The target is an HPt domain-containing protein from Rhodobacterales.

Target sequence: MEVPMLDRRQIERLRSDLGHAELKKIANLFAAEARETLATLSTERDPDHRDMHLHGLCGSARTLGLSSLAAACQRGESAAELGRRVEQSLAAFAALTRVR

Starting minibinder sequence: DLFKKVKNSELIDYLIELLENAIKSGQPRAARVILDFLKAQLAAYNSGVSSIKEFFDKNSDLSDDEIEAVAKRFLKVIEKN

Backbone model:
Amino acid sequence: MEVPMLDRRQIERLRSDLGHAELKKIANLFAAEARETLATLSTERDPDHRDMHLHGLCGSARTLGLSSLAAACQRGESAAELGRRVEQSLAAFAALTRVR
Amino acid sequence: DLFKKVKNSELIDYLIELLENAIKSGQPRAARVILDFLKAQLAAYNSGVSSIKEFFDKNSDLSDDEIEAVAKRFLKVIEKN
Repeated sequence: MEVPMLDRRQIERLRSDLGHAELKKIANLFAAEARETLATLSTERDPDHRDMHLHGLCGSARTLGLSSLAAACQRGESAAELGRRVEQSLAAFAALTRVR
Repeated sequence: DLFKKVKNSELIDYLIELLENAIKSGQPRAARVILDFLKAQLAAYNSGVSSIKEFFDKNSDLSDDEIEAVAKRFLKVIEKN
């Protein structure tokens, strides 16, 4: 059973409880930290440090409703694969939360 | 490791700012969501793991009245370092 890219119910709860502008800024800051984490993962050789970074990314992605990204982190996908998922997930998130 | 993460994270800094504003404005739904984010951000960093994990374990399923007190206690815990 394939996991959806976004948990739309969770994202709507976030928008309702936090506000649109606040959620957008959180997503932008998450994106910057995720990219930084993935850069660190590409050179980190200590398995315990890698696990710590992956679990942090996974937890943040899950809370932000990025379901597919959270699942990929849980599976331990490569930094390159996770990088693509971060960009895809954030593009979908931005499209979903766009005010019209 | 935990306090280094807190010190150097723009995301965590912003979440703390939002939490302080939610407390000041009496917005328990926002505070609850922000605490959930902070838990997710910090649970993977095991420095002081018994104090942070223990804090969130003891403070699950909070009423709106309890959210403010818990948020204030959380802020005190992370400011100490």

Every structure and binding outcome here comes from computation, and none has been measured.

What does D36G do to the starting binder? It is predicted to be harmless. D36, on the binder's third helix, only grazes the target's T63, so there seems little to lose. Glycine makes no lasting contact, binder L11 slips off target F30, and the starting design stays.

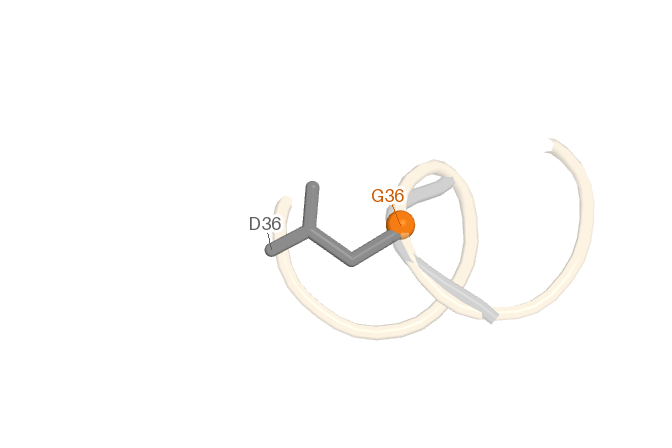
D36G, with the old side chain in gray and the new in orange; target residues, blue in close-ups, are too distant to appear here. These views use one predicted model apiece and draw its polar contacts as dashes; the text goes by what most predictions agree on, which may be fewer bonds.

How does L11I + D36Y + A44S fare? This candidate is predicted to impair binding severely. I11 keeps the target's L29 and F30 but loses I26, Y36 still only brushes target T63, and S44 settles against target M52. Binder S9 also loses its hydrogen bond to target E33. No single substitution can be blamed.

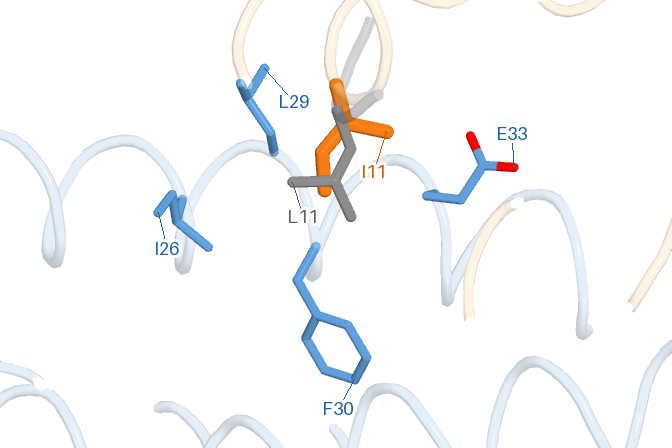
L11I beside target I26, L29, F30 and E33.

Does shortening an acidic side chain with E10D matter? The substitution is predicted to be harmless, though it is not kept. On the binder's second helix, glutamate skims target L29, and aspartate is similarly peripheral to target L29 and E33.

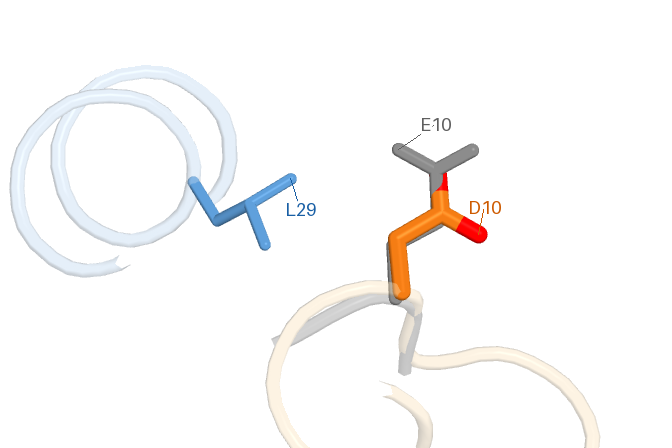
E10D near target L29.

What about the larger side chain of V33L? Predicted binding is about the same, so valine stays. Leucine keeps the contact with target D17 and trades target L18 for L14, apparently an even exchange of hydrophobic partners.

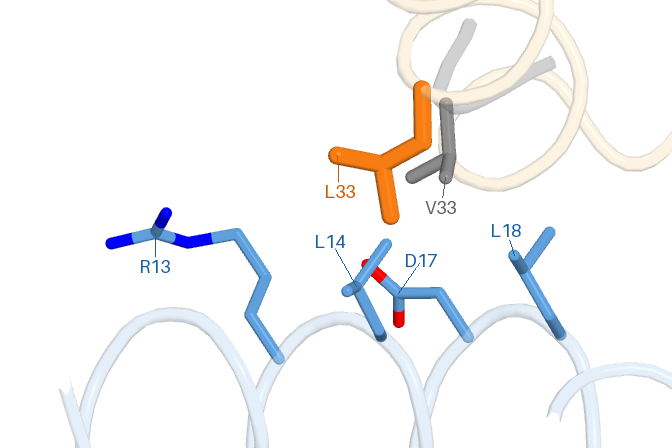
V33L with target R13, L14, D17 and L18.

What happens when A44P puts proline in the third helix? It is predicted to improve binding, giving a new best design so far. Alanine hardly reaches the target's M52, whereas proline rests against M52, H55 and G56. Proline often disrupts helices, but here its compact ring probably fits the surface left open by the target's glycine.

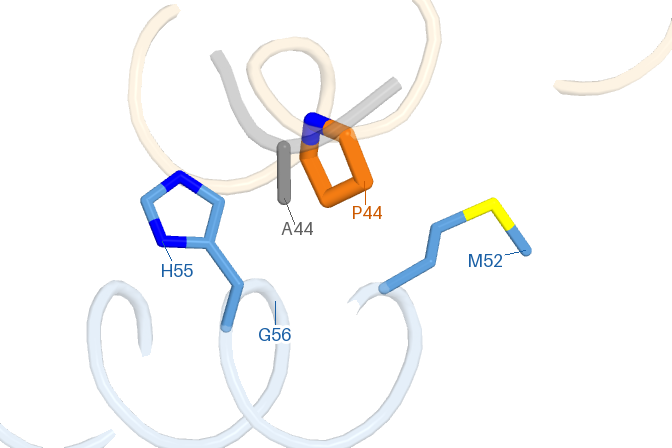
A44P with target M52, H55 and G56.

With P44 in place, how does S9Y do? It is predicted to be very harmful. The binder's loop serine hydrogen-bonds to target E33, while tyrosine finds no stable partner. The salt bridge from binder K5 to E33 also disappears, suggesting that the bulky ring unsettles this polar patch.

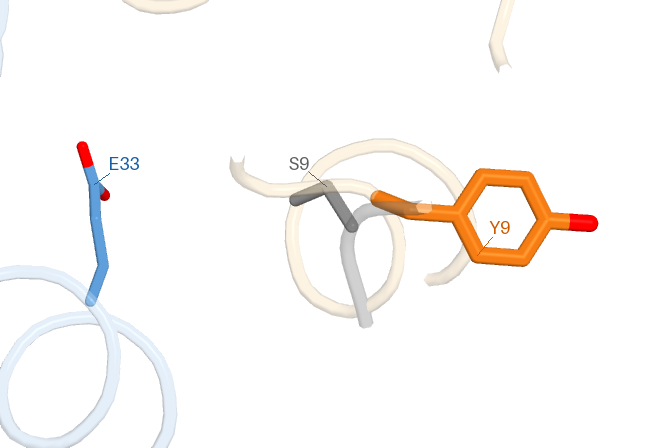
S9Y near target E33.

And A43H, next door to the proline? This is predicted to impair binding. Alanine only grazes target H55, while histidine lies against target M52 and H55 and hydrogen-bonds to D51. Binder F37 also gains target S60, and the backbone of binder L42 bonds to H55. However, binder K5 loses its salt bridge to target E33, which may offset these gains.

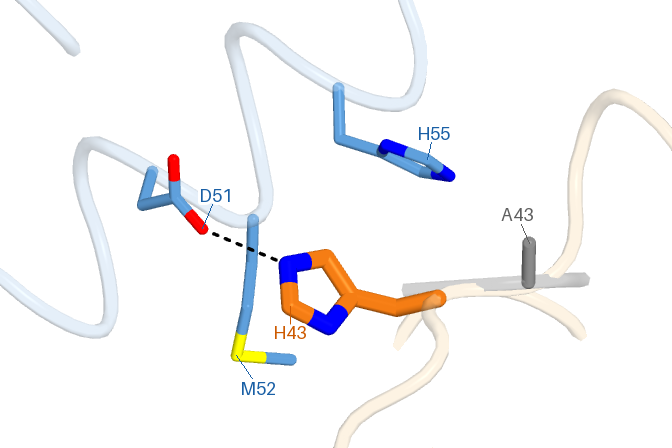
A43H with target D51, M52 and H55.

What comes of swapping a ring for a charge with Y45K? The swap is predicted to be harmful. Tyrosine sits against target M52, which lysine scarcely reaches, and binder K5 again parts from target E33. A broad aromatic face probably suits methionine better than a flexible, charged chain does.

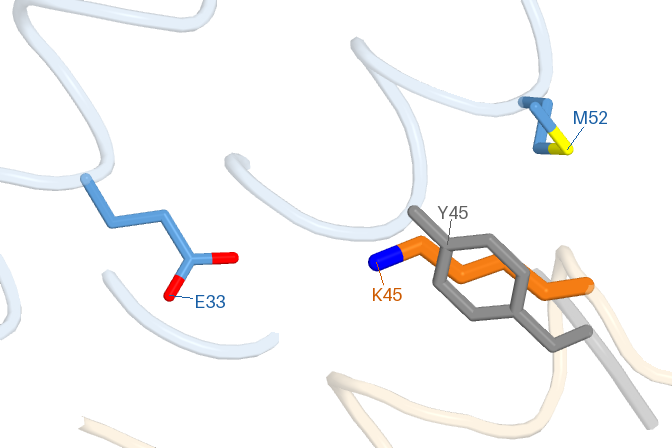
Y45K with target E33 and M52.

How does the second helix respond to L11Y? The substitution is predicted to be helpful, and it joins A44P in the best design so far. Tyrosine keeps target L29 and F30 and exchanges I26 for E33. Elsewhere, binder L2 meets target H49, and binder Y45 gains packing and a hydrogen bond with target H53, so the larger ring may reseat the binder. The bridge from binder K5 to E33 is lost here too, so it is evidently not essential.

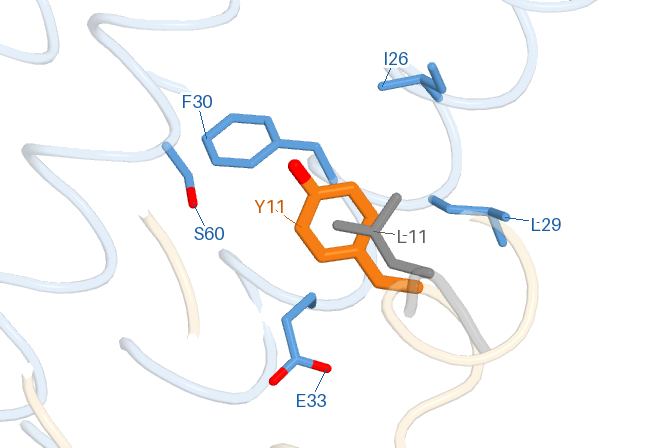
L11Y among target I26, L29, F30, E33 and S60.

What if that position changes again, with Y11M? A large impairment of binding is predicted. Methionine returns to leucine's target partners, I26, L29 and F30, and binder K5 regains its salt bridge. The binder's L2 and Y45 lose their links to target H49 and H53, supporting the idea that Y11 helps position other parts of the interface.

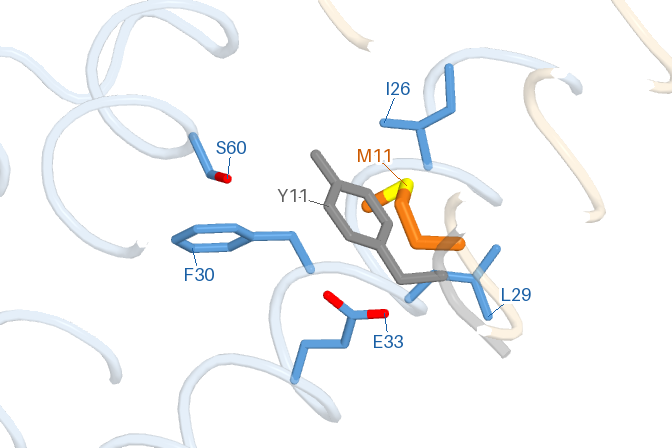
Y11M among target I26, L29, F30, E33 and S60.

Where does V6K + I34L + F37L lead? Together these substitutions are predicted to improve binding, and all are carried forward in the best design so far. Where valine had no stable contact, K6 on the first helix forms a salt bridge with target E33 and a hydrogen bond to target T37. On the third helix, L34 keeps target L18, while L37 holds target T63 and L64 but gives up L14 and I26. The lysine is a plausible contributor, but no candidate tests it alone.

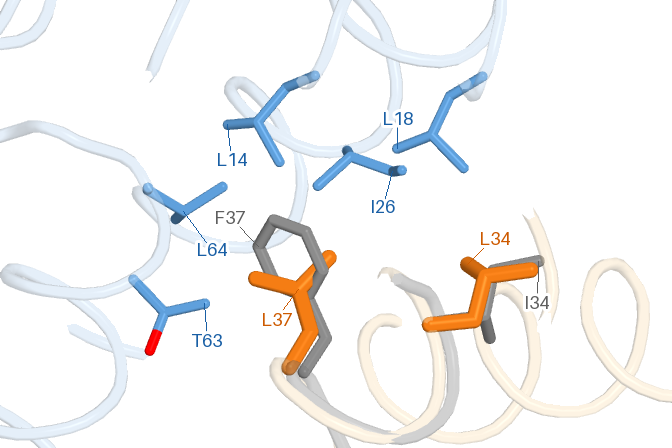
F37L and I34L with target L14, L18, I26, T63 and L64.

Does removing a hydroxyl with Y14F make a difference? It is predicted to be harmless, and tyrosine stays. Both rings lie against the target's K25, I26 and L29, which suggests that the ring does the work at this second-helix position.

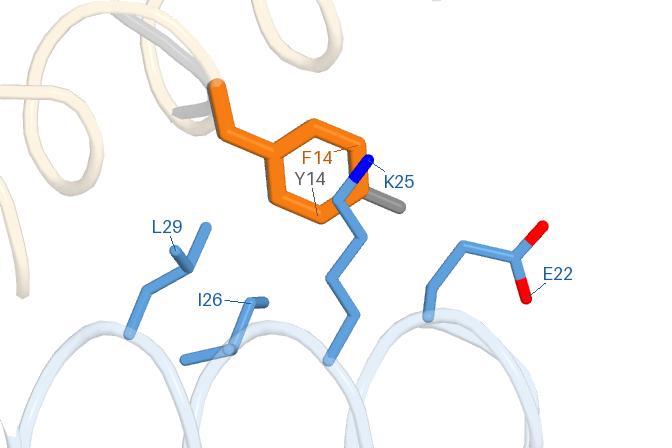
Y14F with target E22, K25, I26 and L29.

What about D57E, on the binder's fourth helix? It is predicted to be harmful. Neither acid holds a contact with the target, and the only gain is binder E10 meeting target L29. The contacts do not explain this result.

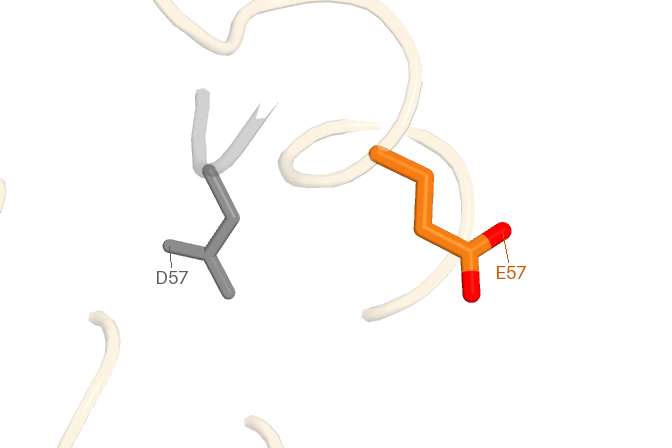
D57E, with the old binder overlaid on the new pose and no target residue near enough to draw.

How does trimming a third-helix side chain with Q41A turn out? It is predicted to impair binding sharply. Glutamine hydrogen-bonds to target S60, which alanine's methyl group cannot do. Binder L2 also leaves target H49 and H53, and binder K6 loses its bond to target T37. New contacts from binder S9, V33 and A40 do not compensate, so Q41 may act as an anchor.

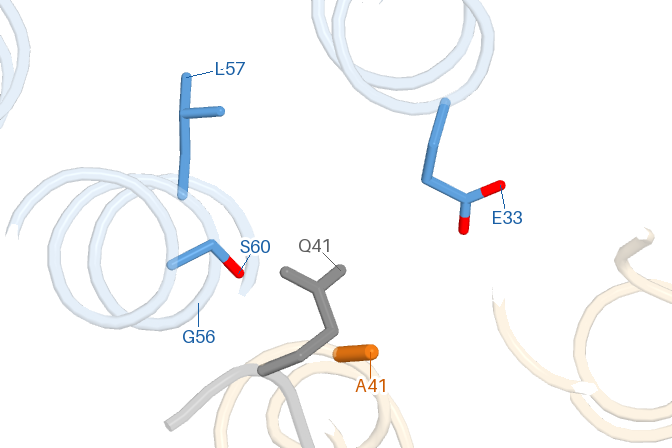
Q41A with target E33, G56, L57 and S60.

What about the combination V33A + Q41A + Y45F? This too is predicted to be very harmful. A33 keeps target L18 but drops D17, A41 lacks the bond to target S60, and F45 lets go of target M52 and H53. Binder L2, K6 and P44 also lose contacts. Since Q41A is so costly alone, the effects of the other substitutions remain unclear.

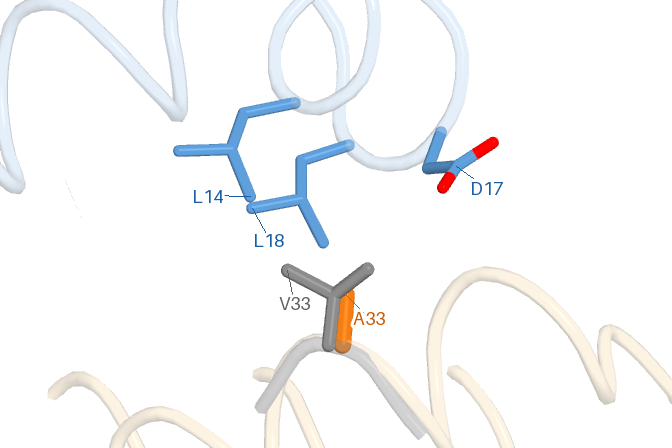
V33A with target L14, D17 and L18.

What does Q27D do in a binder loop? The prediction is that it impairs binding. Glutamine has no regular partner, while aspartate comes just within reach of target D17. Repulsion between the acids is a possible cause. Binder L2 also loses target H53, although binder E10, V33 and A40 gain contacts.

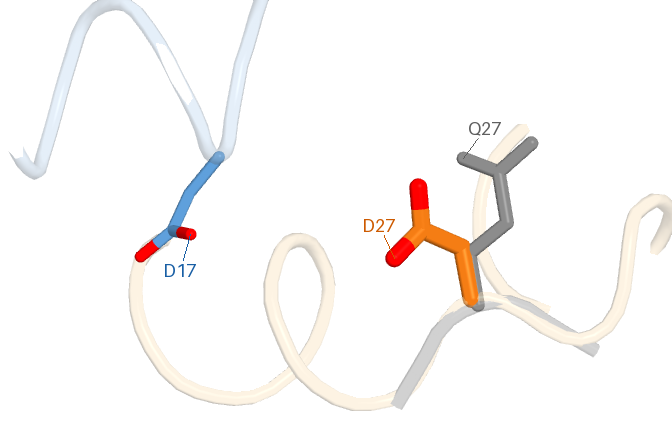
Q27D near target D17.

How does Y14N, from aromatic to small and polar, compare? It is predicted to be harmful. Asparagine retains target L29 but loses K25 and I26, and binder L15 loses I26 as well, amid other shifts. Alongside the tolerated phenylalanine, this points to a need for a large nonpolar surface here.

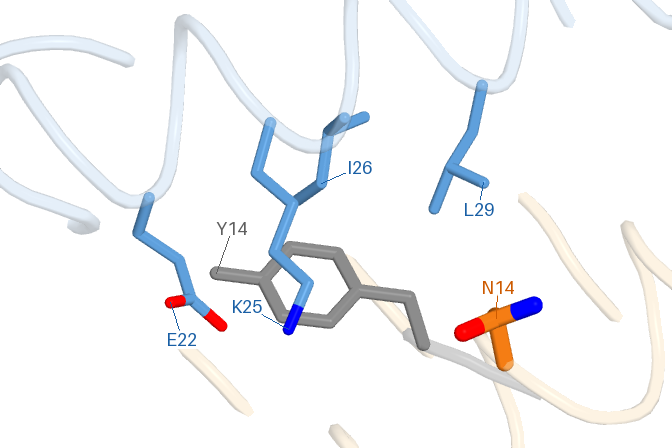
Y14N with target E22, K25, I26 and L29.

What follows from Y11E + Y14F + Y45D? The candidate is predicted to impair binding severely. It cannot be placed reliably on the target, so its contacts are unknown. Y14F is tolerated alone, which casts suspicion on the acids. They replace rings that cover target L29, F30, M52 and H53, and E11 could also repel target E33.

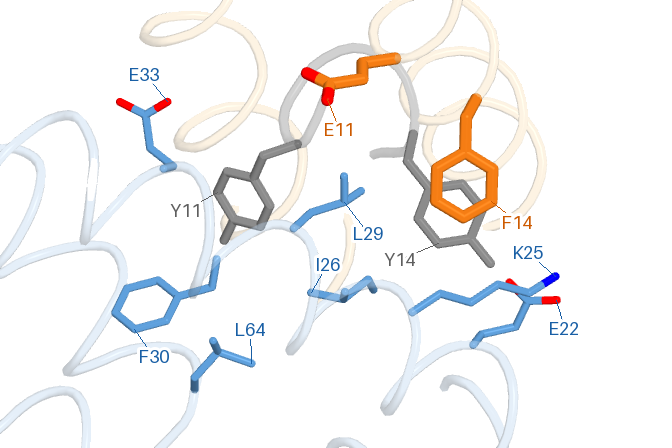
Y14F and Y11E with target E22, K25, I26, L29, F30, E33 and L64.

And L2H, on the first helix? It is predicted to be harmful. Leucine leans on target H49 and H53, whereas the more polar histidine finds no lasting partner. Binder Y45 loses its packing on H53 and binder P44 leaves target G56, among other shifts, so leucine may steady this end of the interface.

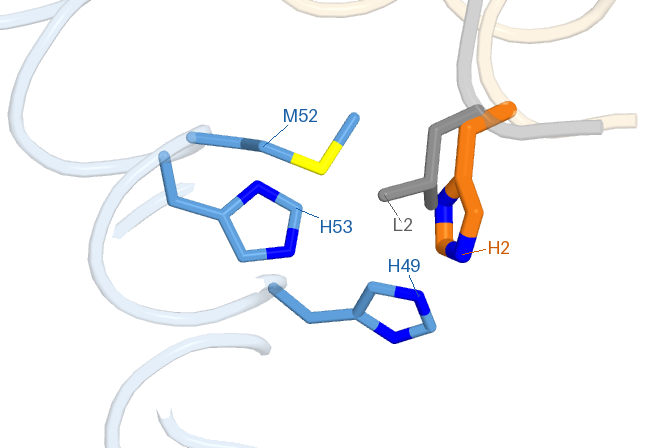
L2H with target H49, M52 and H53.

The best design overall carries V6K + L11Y + I34L + F37L + A44P. It is predicted to bind far better than the start, and its interface is modelled with confidence.

Final sequence: DLFKKKKNSEYIDYLIELLENAIKSGQPRAARVLLDLLKAQLAPYNSGVSSIKEFFDKNSDLSDDEIEAVAKRFLKVIEKN

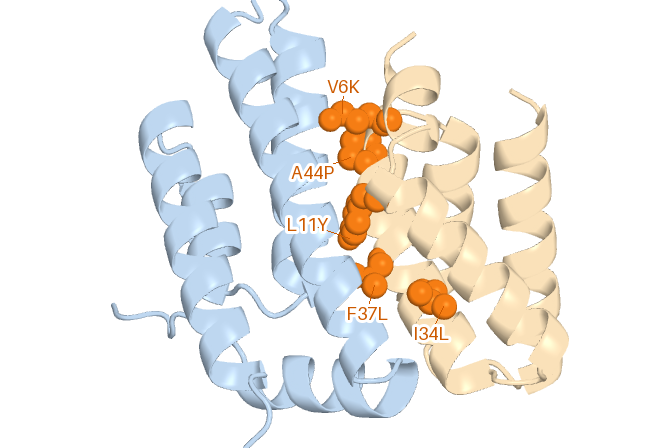
The final complex, with the target in pale blue, the binder in pale orange and the side chains that differ from the start as orange spheres.

For this target, the predictions favor aromatic rings on the binder's second helix: tyrosine at 11 against target L29, F30 and E33, and tyrosine or phenylalanine at 14 against target K25, I26 and L29. On the third helix, they favor Q41 for its hydrogen bond to target S60, P44 against target M52, H55 and G56, and Y45 against target M52 and H53. Binder L2 adds nonpolar contact with target H49 and H53, and position 33 accepts valine or leucine. Binder K6, L34 and L37 are favored as a set, with the lysine reaching target E33 and T37 and the leucines covering target L18, T63 and L64.

The predictions argue against replacing the binder's interface tyrosines with charged or small polar residues, and against methionine at 11, alanine at 41, tyrosine at 9, histidine at 2 or 43, aspartate at 27 and, for unclear reasons, glutamate at 57.